# Mutating an antibody Fv against a bacterial YcgL domain-containing protein

The target is a bacterial YcgL domain-containing protein.

Target sequence: METNVQPDDSVKDQWAFIVVQNPGTGSEQFMGFKTPENEQEFIPAFATKPEAEQCFLLMPKDIMNNKYEIQAIHRDDLILTARNNGFDVFLMDEKSCIKKKL

Starting Fv, numbered sequentially along each chain: VH: QVQLVQSGAEVKKPGASVKVSCKASGYAFTYFAINWMRQAPGQGLEWMGWINPRTGRTKYADKFQGRVTFTLDTSISTAYMELSRLRSDDTAVYYCARLIQVFGRKSYWGQGTLVTVSS VL: DVVMTQSPLSLPVTLGQPASISCRSSQSLDDDDGITYLHWYLQKPGQSPQLLIYKVSDRASGVPDRFSGSGSGTDFTLKISRVEAEDVGVYYCMQENVDYVTFGQGTKLEIK

Folding the sequences together gives this model.
Amino acid sequence: METNVQPDDSVKDQWAFIVVQNPGTGSEQFMGFKTPENEQEFIPAFATKPEAEQCFLLMPKDIMNNKYEIQAIHRDDLILTARNNGFDVFLMDEKSCIKKKL
Amino acid sequence: QVQLVQSGAEVKKPGASVKVSCKASGYAFTYFAINWMRQAPGQGLEWMGWINPRTGRTKYADKFQGRVTFTLDTSISTAYMELSRLRSDDTAVYYCARLIQVFGRKSYWGQGTLVTVSS
Amino acid sequence: DVVMTQSPLSLPVTLGQPASISCRSSQSLDDDDGITYLHWYLQKPGQSPQLLIYKVSDRASGVPDRFSGSGSGTDFTLKISRVEAEDVGVYYCMQENVDYVTFGQGTKLEIK
């Protein structure tokens, strides 16, 4: 545990931003994709909201009746959910490049 | 592992109410809607509605509007379904479930709760 | 609201033979996003329902490849290429949208 990171930067590392499809409904879910090579399911996540917003502009949006919202989620919750549901979480930048797997 | 564990069987008189609990574990409870279904003896599945645990919003099937209420206790990752003014034709097994999502490969159902309404 | 109608409602099958179950919706389930939210569940005797096929044709985790789904618009089919004893149960088609879920009446598959 690194105390010199804890005061300010540790709060940022506890959170991520994801794209939520159909928020507030019974069909609410994390927006996810499959990799073309091995069809691995994943959720893109972002360290900051502006990165999520910029990357979202690049994502395919062929779902015309769906609503989308960028939401903050605690990383521990996201990782637990991904592990138990069989998908990966990739931390990505604003240009849809993978920074690391969470 | 993702689990939904429901409360035990109930026997009720007509006119009473029943409250069934559904405790979730193994995932971030607030990010997935809970659907409620029932199945009368020898009959098919019937959807009763959903609750969104993040927002508290609910949708009730028209047949149950006015008699059913979905509630939550997010501190213990538990959803509740309460059905009032019970009739004998409310005798059924009641299920909570996380139904399939667009890219998911599984659904998760509780074990079912038998509610028997008899005079 | 969308009504889902299955046929047959009772389906006796000889072990090793194919089986086919039809599901028809009262309205087209085609969506502008190219995804049709039509799913199949199997409820084995004494058990909770389990997901079998989602989005018309995708098999759920652990489902053998003898199960396949197809269809579009209002007409959908679940096929079992060779029925095994463990396939006994009631099969439900289900549609979902952002507002509600509708189940078909169920098809009871039994051996003989």

All structures and binding effects described here are computed estimates that only experiments could confirm.

## Step 1: heavy-chain F103Y, light-chain N97Y

With heavy-chain F103Y and light-chain N97Y, predicted binding is weaker than for the starting Fv. The mutations add a hydroxyl in CDR-H3 and a bulky ring in CDR-L3. Neither design can be placed reliably on the target, so contacts cannot explain the difference. The starting Fv remains the parent.

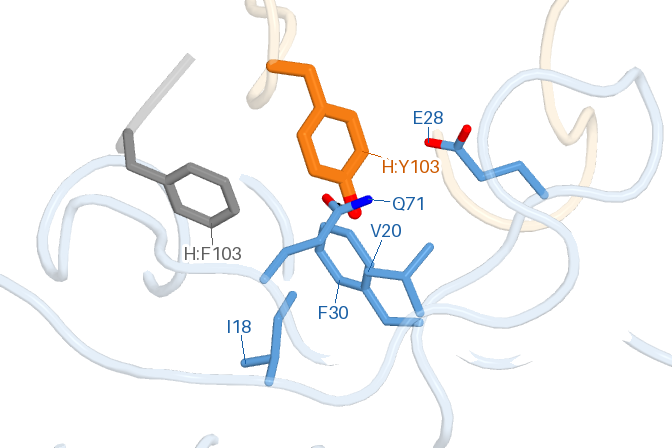
Heavy-chain F103Y, with the old binder laid onto the new pose, showing the old side chain in gray, the new one in orange and target I18, V20, E28, F30 and Q71 in blue. Only one of the repeated predictions is pictured each time, with dashes for its possible hydrogen bonds; some don't hold up in repeat predictions, and the text doesn't count them.

## Step 2: light-chain D33N

Light-chain D33N, in CDR-L1, outperforms the parent in silico. The Fv now adopts a well-defined pose, with the new asparagine resting against target D62. Asparagine keeps the shape of aspartate without its charge, which probably relieves repulsion from this acidic neighbor. This variant becomes the parent.

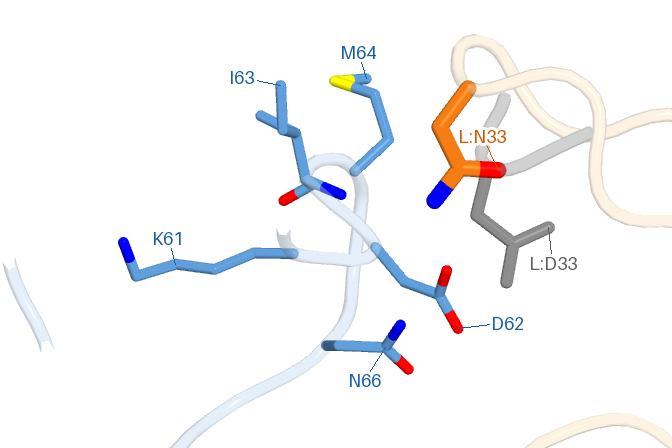
Light-chain D33N with target K61, D62, I63, M64 and N66.

## Step 3: heavy-chain R105P, light-chain V98T

Combining heavy-chain R105P with light-chain V98T gives a much poorer predicted binder. In the parent, heavy-chain R105 in CDR-H3 forms a salt bridge with target E41, and light-chain V98 in CDR-L3 touches target N22. The variant has no dependable pose. Losing the charge, stiffening the loop or making the valine site polar could each contribute, and neither mutation is kept.

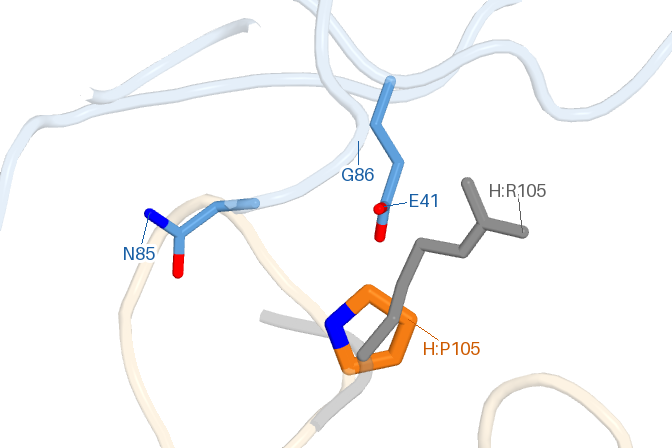
Heavy-chain R105P laid onto the parent's pose, with target E41, N85 and G86.

## Step 4: heavy-chain F103V, light-chain E96Q

Heavy-chain F103V with light-chain E96Q leaves predicted binding about the same. The smaller valine still meets target G32, I43 and F87 but no longer reaches F33 or E41. Light-chain Q96 in CDR-L3 grazes target G26 and S27, whereas the glutamate had no lasting contact, and light-chain D32 now lies near the similarly charged target D62. The phenylalanine ring appears dispensable in this combination, but the parent stays.

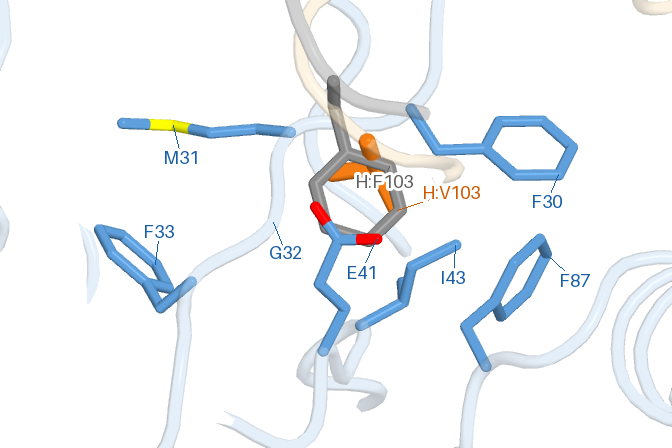
Heavy-chain F103V among target G32, F33, E41, I43 and F87.

## Step 5: heavy-chain Y31G

Heavy-chain Y31G is predicted to bind far worse. The parent's CDR-H1 tyrosine lies against target F30 and I73, whereas the glycine variant finds no reliable pose. Glycine has no side chain to cover these hydrophobic residues and may also loosen the loop. The position looks like an anchor, and the tyrosine stays.

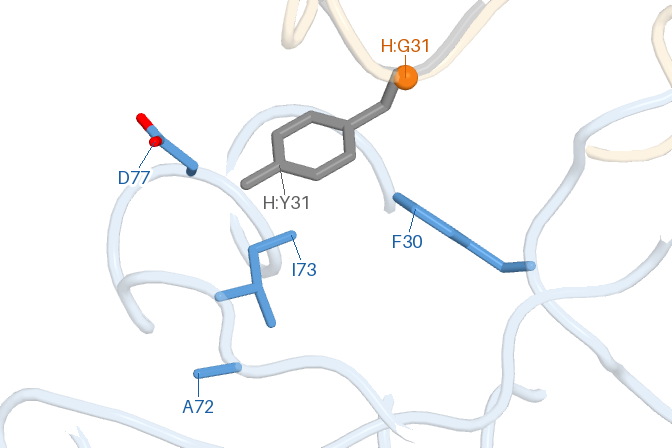
Heavy-chain Y31G superimposed on the parent's pose, with target F30, A72, I73 and D77.

## Step 6: heavy-chain Y31Q, light-chain Y37I

The pairing of heavy-chain Y31Q and light-chain Y37I greatly underperforms in silico, and its placement is uncertain. Polar glutamine is probably a poor substitute for a ring against target F30 and I73. Isoleucine also lacks the hydroxyl with which light-chain Y37, in CDR-L1, hydrogen-bonds to target D62. Either loss could matter, and both mutations are dropped.

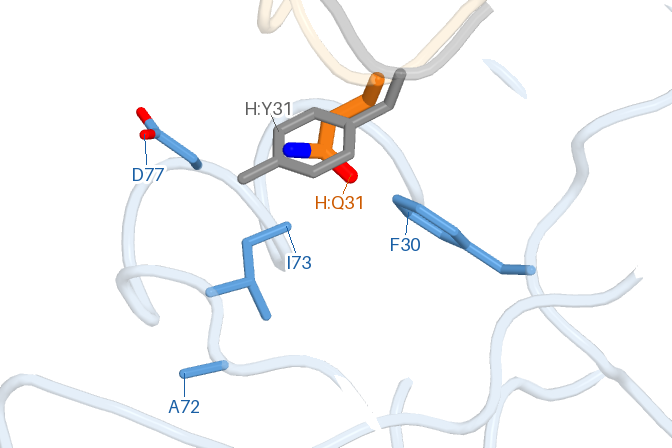
Heavy-chain Y31Q with target F30, A72, I73 and D77.

## Step 7: heavy-chain Y31F/F103V

Predicted binding is weaker with heavy-chain Y31F/F103V. The pair removes a hydroxyl beside target F30 and I73 and shrinks the side chain facing target G32, F33, E41, I43 and F87. Both replacements are hydrophobic, and without a trustworthy pose for the variant the decline goes unexplained. The parent is retained.

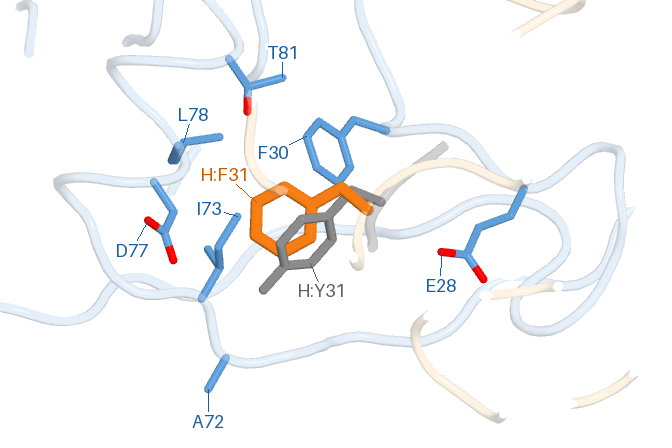
Heavy-chain Y31F near target F30, I73, D77, L78 and T81.

## Step 8: heavy-chain F103V/G104P

Heavy-chain F103V/G104P is a much poorer predicted binder. The parent's G104 only brushes target E41, so there is little direct contact to lose there. Proline restricts the backbone and, next to the smaller valine, may distort this version of CDR-H3, although the variant's pose is too uncertain to tell. The pair is set aside.

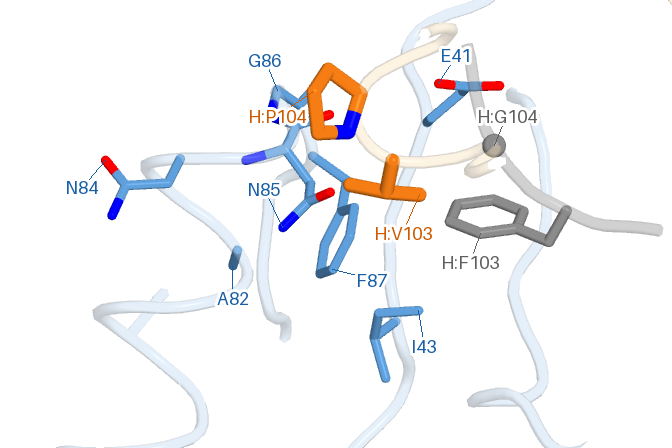
Heavy-chain F103V/G104P laid onto the parent's pose, near target E41, I43, N85 and F87.

## Step 9: heavy-chain Y31F/V102D/R105P

Heavy-chain Y31F/V102D/R105P is predicted to bind better and becomes the parent. Heavy-chain F31 keeps the contacts with target F30 and I73 and extends to the target helix at D77, L78 and T81, perhaps because a ring without a hydroxyl settles more closely. In CDR-H3, D102 preserves the packing and backbone hydrogen bond with target Q29 and adds a hydrogen bond to target Q21.

Heavy-chain P105 gives up the salt bridge and only skims target E41. The gains may outweigh that loss, but the mutations' separate contributions are unresolved.

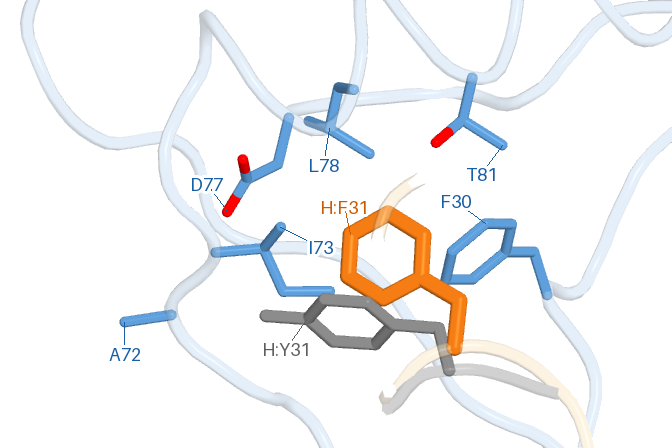
Heavy-chain Y31F with target F30, A72, I73, D77, L78 and T81.

## Step 10: heavy-chain T55V/F103V

With heavy-chain T55V/F103V, predicted binding is much stronger, and both mutations carry forward. In CDR-H2, V55 sits against target G24, which threonine hardly reached. Heavy-chain V103 meets target G32 and F87, whereas this parent's phenylalanine meets only G32.

Compact nonpolar side chains plausibly suit both spots. F103V also appears in steps 4, 7 and 8 without a gain, so the difference may lie in T55V, the altered CDR-H3 or both.

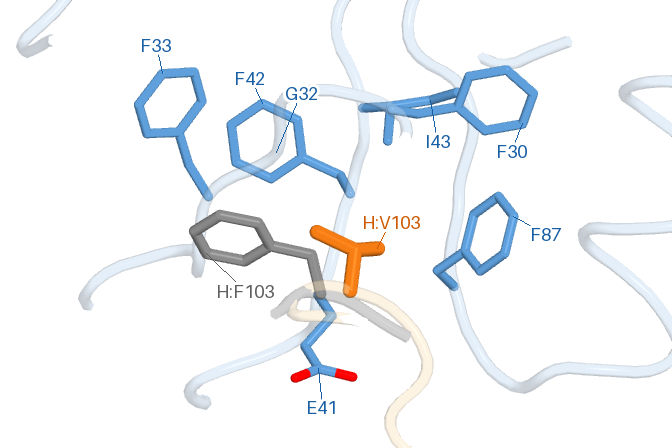
Heavy-chain F103V with target G32, F33, E41, I43 and F87.

## Step 11: heavy-chain Q101N

Heavy-chain Q101N underperforms the parent in silico by a wide margin. This CDR-H3 glutamine lies against target Q29, while asparagine makes only glancing contact with target E28 and Q29. Both carry an amide, so the likely cause is the reach lost with one methylene group. Glutamine is retained.

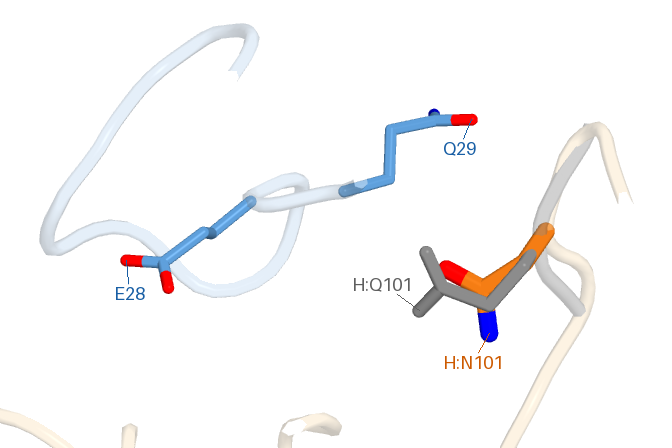
Heavy-chain Q101N beside target E28 and Q29.

## Step 12: heavy-chain A28Y/V103H

Heavy-chain A28Y/V103H is predicted to bind much worse. In CDR-H1, Y28 merely repeats alanine's contact with target D77 and backbone hydrogen bond to target T81. Heavy-chain H103 keeps target G32 but loses F87.

Although light-chain V98 gains contact with target N22, heavy-chain Y27 and F31 part from target T81 and L78, respectively. The added bulk may shift the Fv against the helix, and neither mutation is kept.

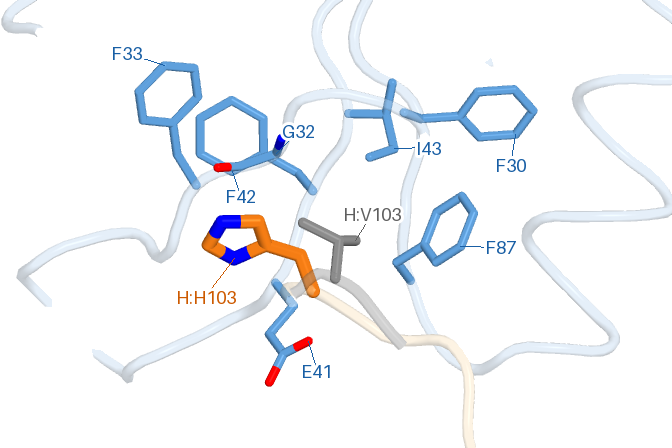
Heavy-chain V103H among target G32, F33, E41, I43 and F87.

## Step 13: heavy-chain G26R/D102Q

Heavy-chain G26R/D102Q roughly matches the parent in silico. In CDR-H1, R26 keeps the backbone hydrogen bond to target N84 and adds packing there. Heavy-chain Q102 holds target Q29 just as aspartate does, and light-chain V98 picks up target N22. The bond to target Q21 is already absent in this parent, and the shared backbone bonds may explain why such different side chains are tolerated. The parent stays.

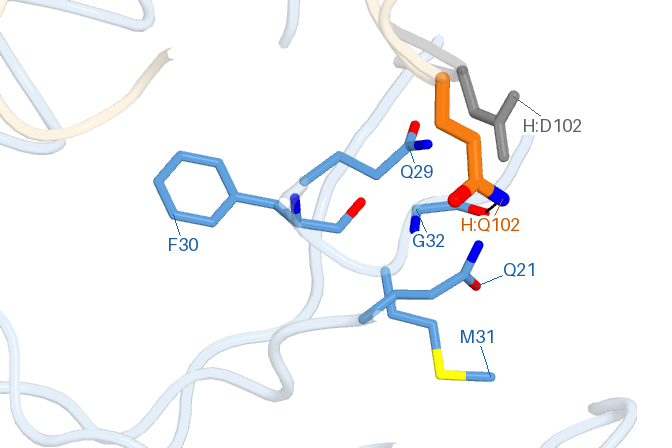
Heavy-chain D102Q with target Q21, Q29, F30, M31 and G32.

## Step 14: light-chain D32T

Predicted binding is essentially unchanged by light-chain D32T. The CDR-L1 aspartate sits near the negative charge of target D62, whereas threonine hydrogen-bonds to that residue and touches target M64. The chemistry looks more favorable, so the contacts do not explain the lack of gain. The mutation is not adopted.

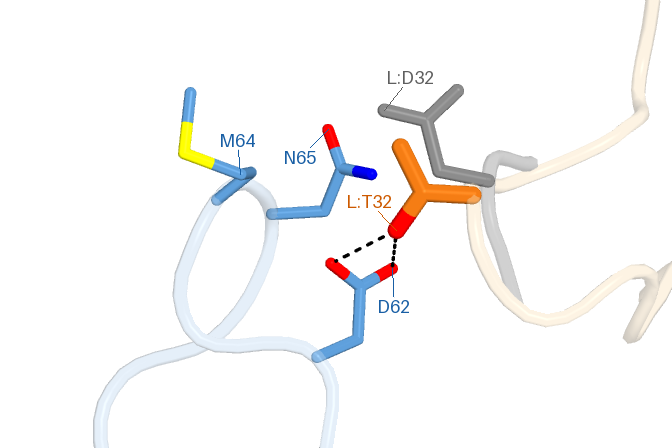
Light-chain D32T beside target D62, M64 and N65.

## Step 15: heavy-chain F31Y/D102V

Heavy-chain F31Y/D102V restores two starting residues and makes predicted binding much weaker. Heavy-chain V102 preserves the contacts with target Q29, but the tyrosine reaches only target F30 and I73, losing D77, L78 and T81. New contacts from heavy-chain F32 to target F30 and light-chain V98 to target N22 do not compensate. Lost helix packing is a plausible cause, though D102V may contribute. The parent is kept.

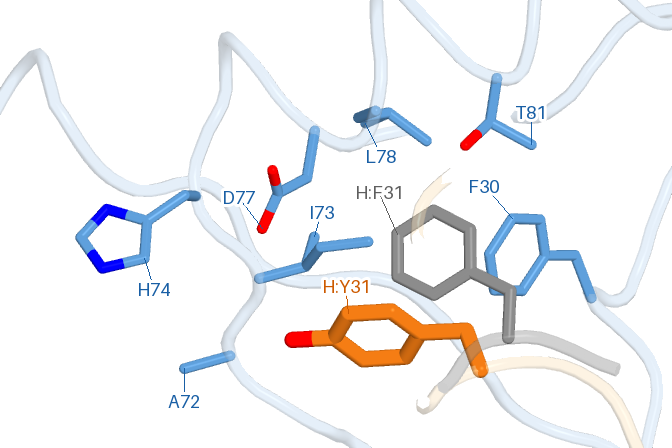
Heavy-chain F31Y near target F30, I73, D77, L78 and T81.

## Step 16: heavy-chain F31I

On its own, heavy-chain F31I yields a far poorer predicted binder. Isoleucine retains target F30, I73 and T81 but misses D77 and L78, while light-chain V98 gains target N22. Hydrophobicity alone seems insufficient, since a branched side chain cannot span this patch as the flat ring does. Phenylalanine stays.

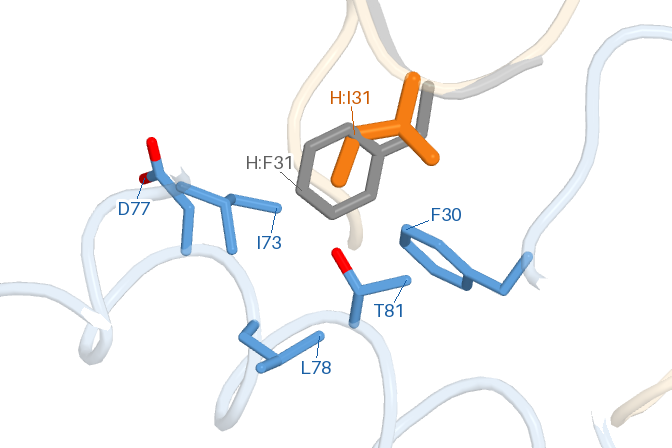
Heavy-chain F31I with target F30, I73, D77, L78 and T81.

## Step 17: heavy-chain G104P, light-chain E96Q

Together, heavy-chain G104P and light-chain E96Q outperform the parent in silico, and both are kept. Proline trades glycine's backbone hydrogen bond to target E41 for packing against target N85 and F87, while light-chain Q96 just grazes target S27. Nearby, heavy-chain D102 gains a hydrogen bond to target Q29, heavy-chain P105 settles against target E41, and heavy-chain K106 bonds to the backbone of target N85.

Proline may hold the remodelled CDR-H3 in a complementary shape. The contrast with step 8 suggests that its effect depends on the surrounding sequence, and E96Q may share the credit.

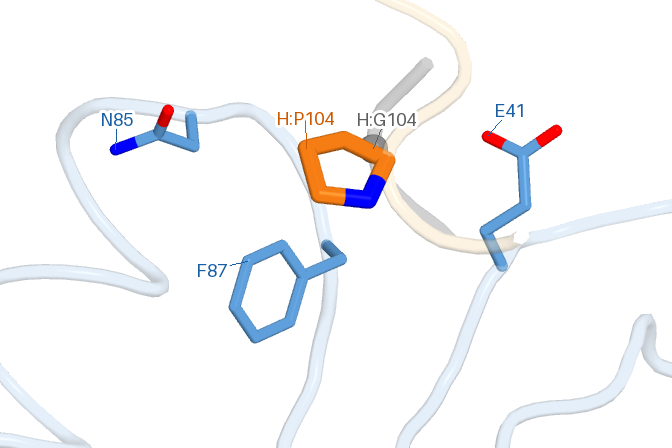
Heavy-chain G104P with target E41, N85 and F87.

## The resulting design and what the target favors

The best design comes from step 17 and is predicted to bind far better than the starting Fv, with a confidently modelled interface. It carries heavy-chain Y31F/T55V/V102D/F103V/G104P/R105P and light-chain D33N/E96Q.

Final sequence: VH: QVQLVQSGAEVKKPGASVKVSCKASGYAFTFFAINWMRQAPGQGLEWMGWINPRVGRTKYADKFQGRVTFTLDTSISTAYMELSRLRSDDTAVYYCARLIQDVPPKSYWGQGTLVTVSS VL: DVVMTQSPLSLPVTLGQPASISCRSSQSLDDDNGITYLHWYLQKPGQSPQLLIYKVSDRASGVPDRFSGSGSGTDFTLKISRVEAEDVGVYYCMQQNVDYVTFGQGTKLEIK

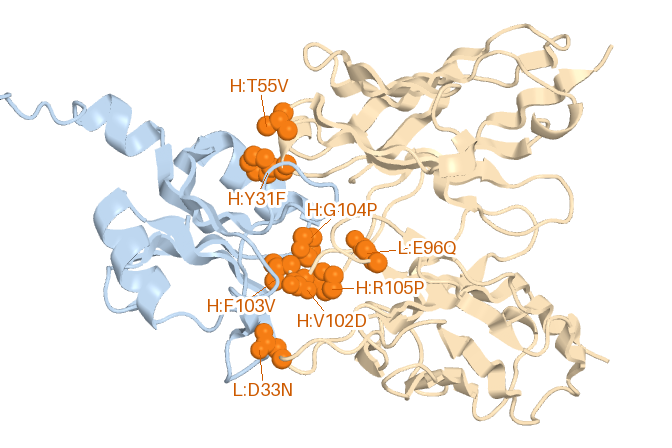
The whole final complex, with the target in pale blue, the binder in pale orange and side chains that differ from the start as orange spheres.

The predictions favor an interface led by the heavy chain. Position 31 does best with phenylalanine, spanning target F30, I73 and the helix at D77, L78 and T81. In CDR-H3, position 101 favors glutamine's reach toward target Q29, while position 102 bonds through its backbone and seems more tolerant. Compact nonpolar heavy-chain V103 and P104 cover the surface around target F87, though both come with gains only in certain combinations.

In CDR-H2, W50, N52 and R57 hold the target loop around G24 and T25, and heavy-chain R54 forms a salt bridge with target E28, although no step tests these residues. On the light chain, the predictions prefer neutral N33 to aspartate beside target D62.

They argue against glycine or isoleucine at heavy-chain position 31 and against shortening heavy-chain Q101. Less certainly, because the evidence comes from paired mutations, they also discourage glutamine at heavy-chain position 31 and polar rings at heavy-chain position 103.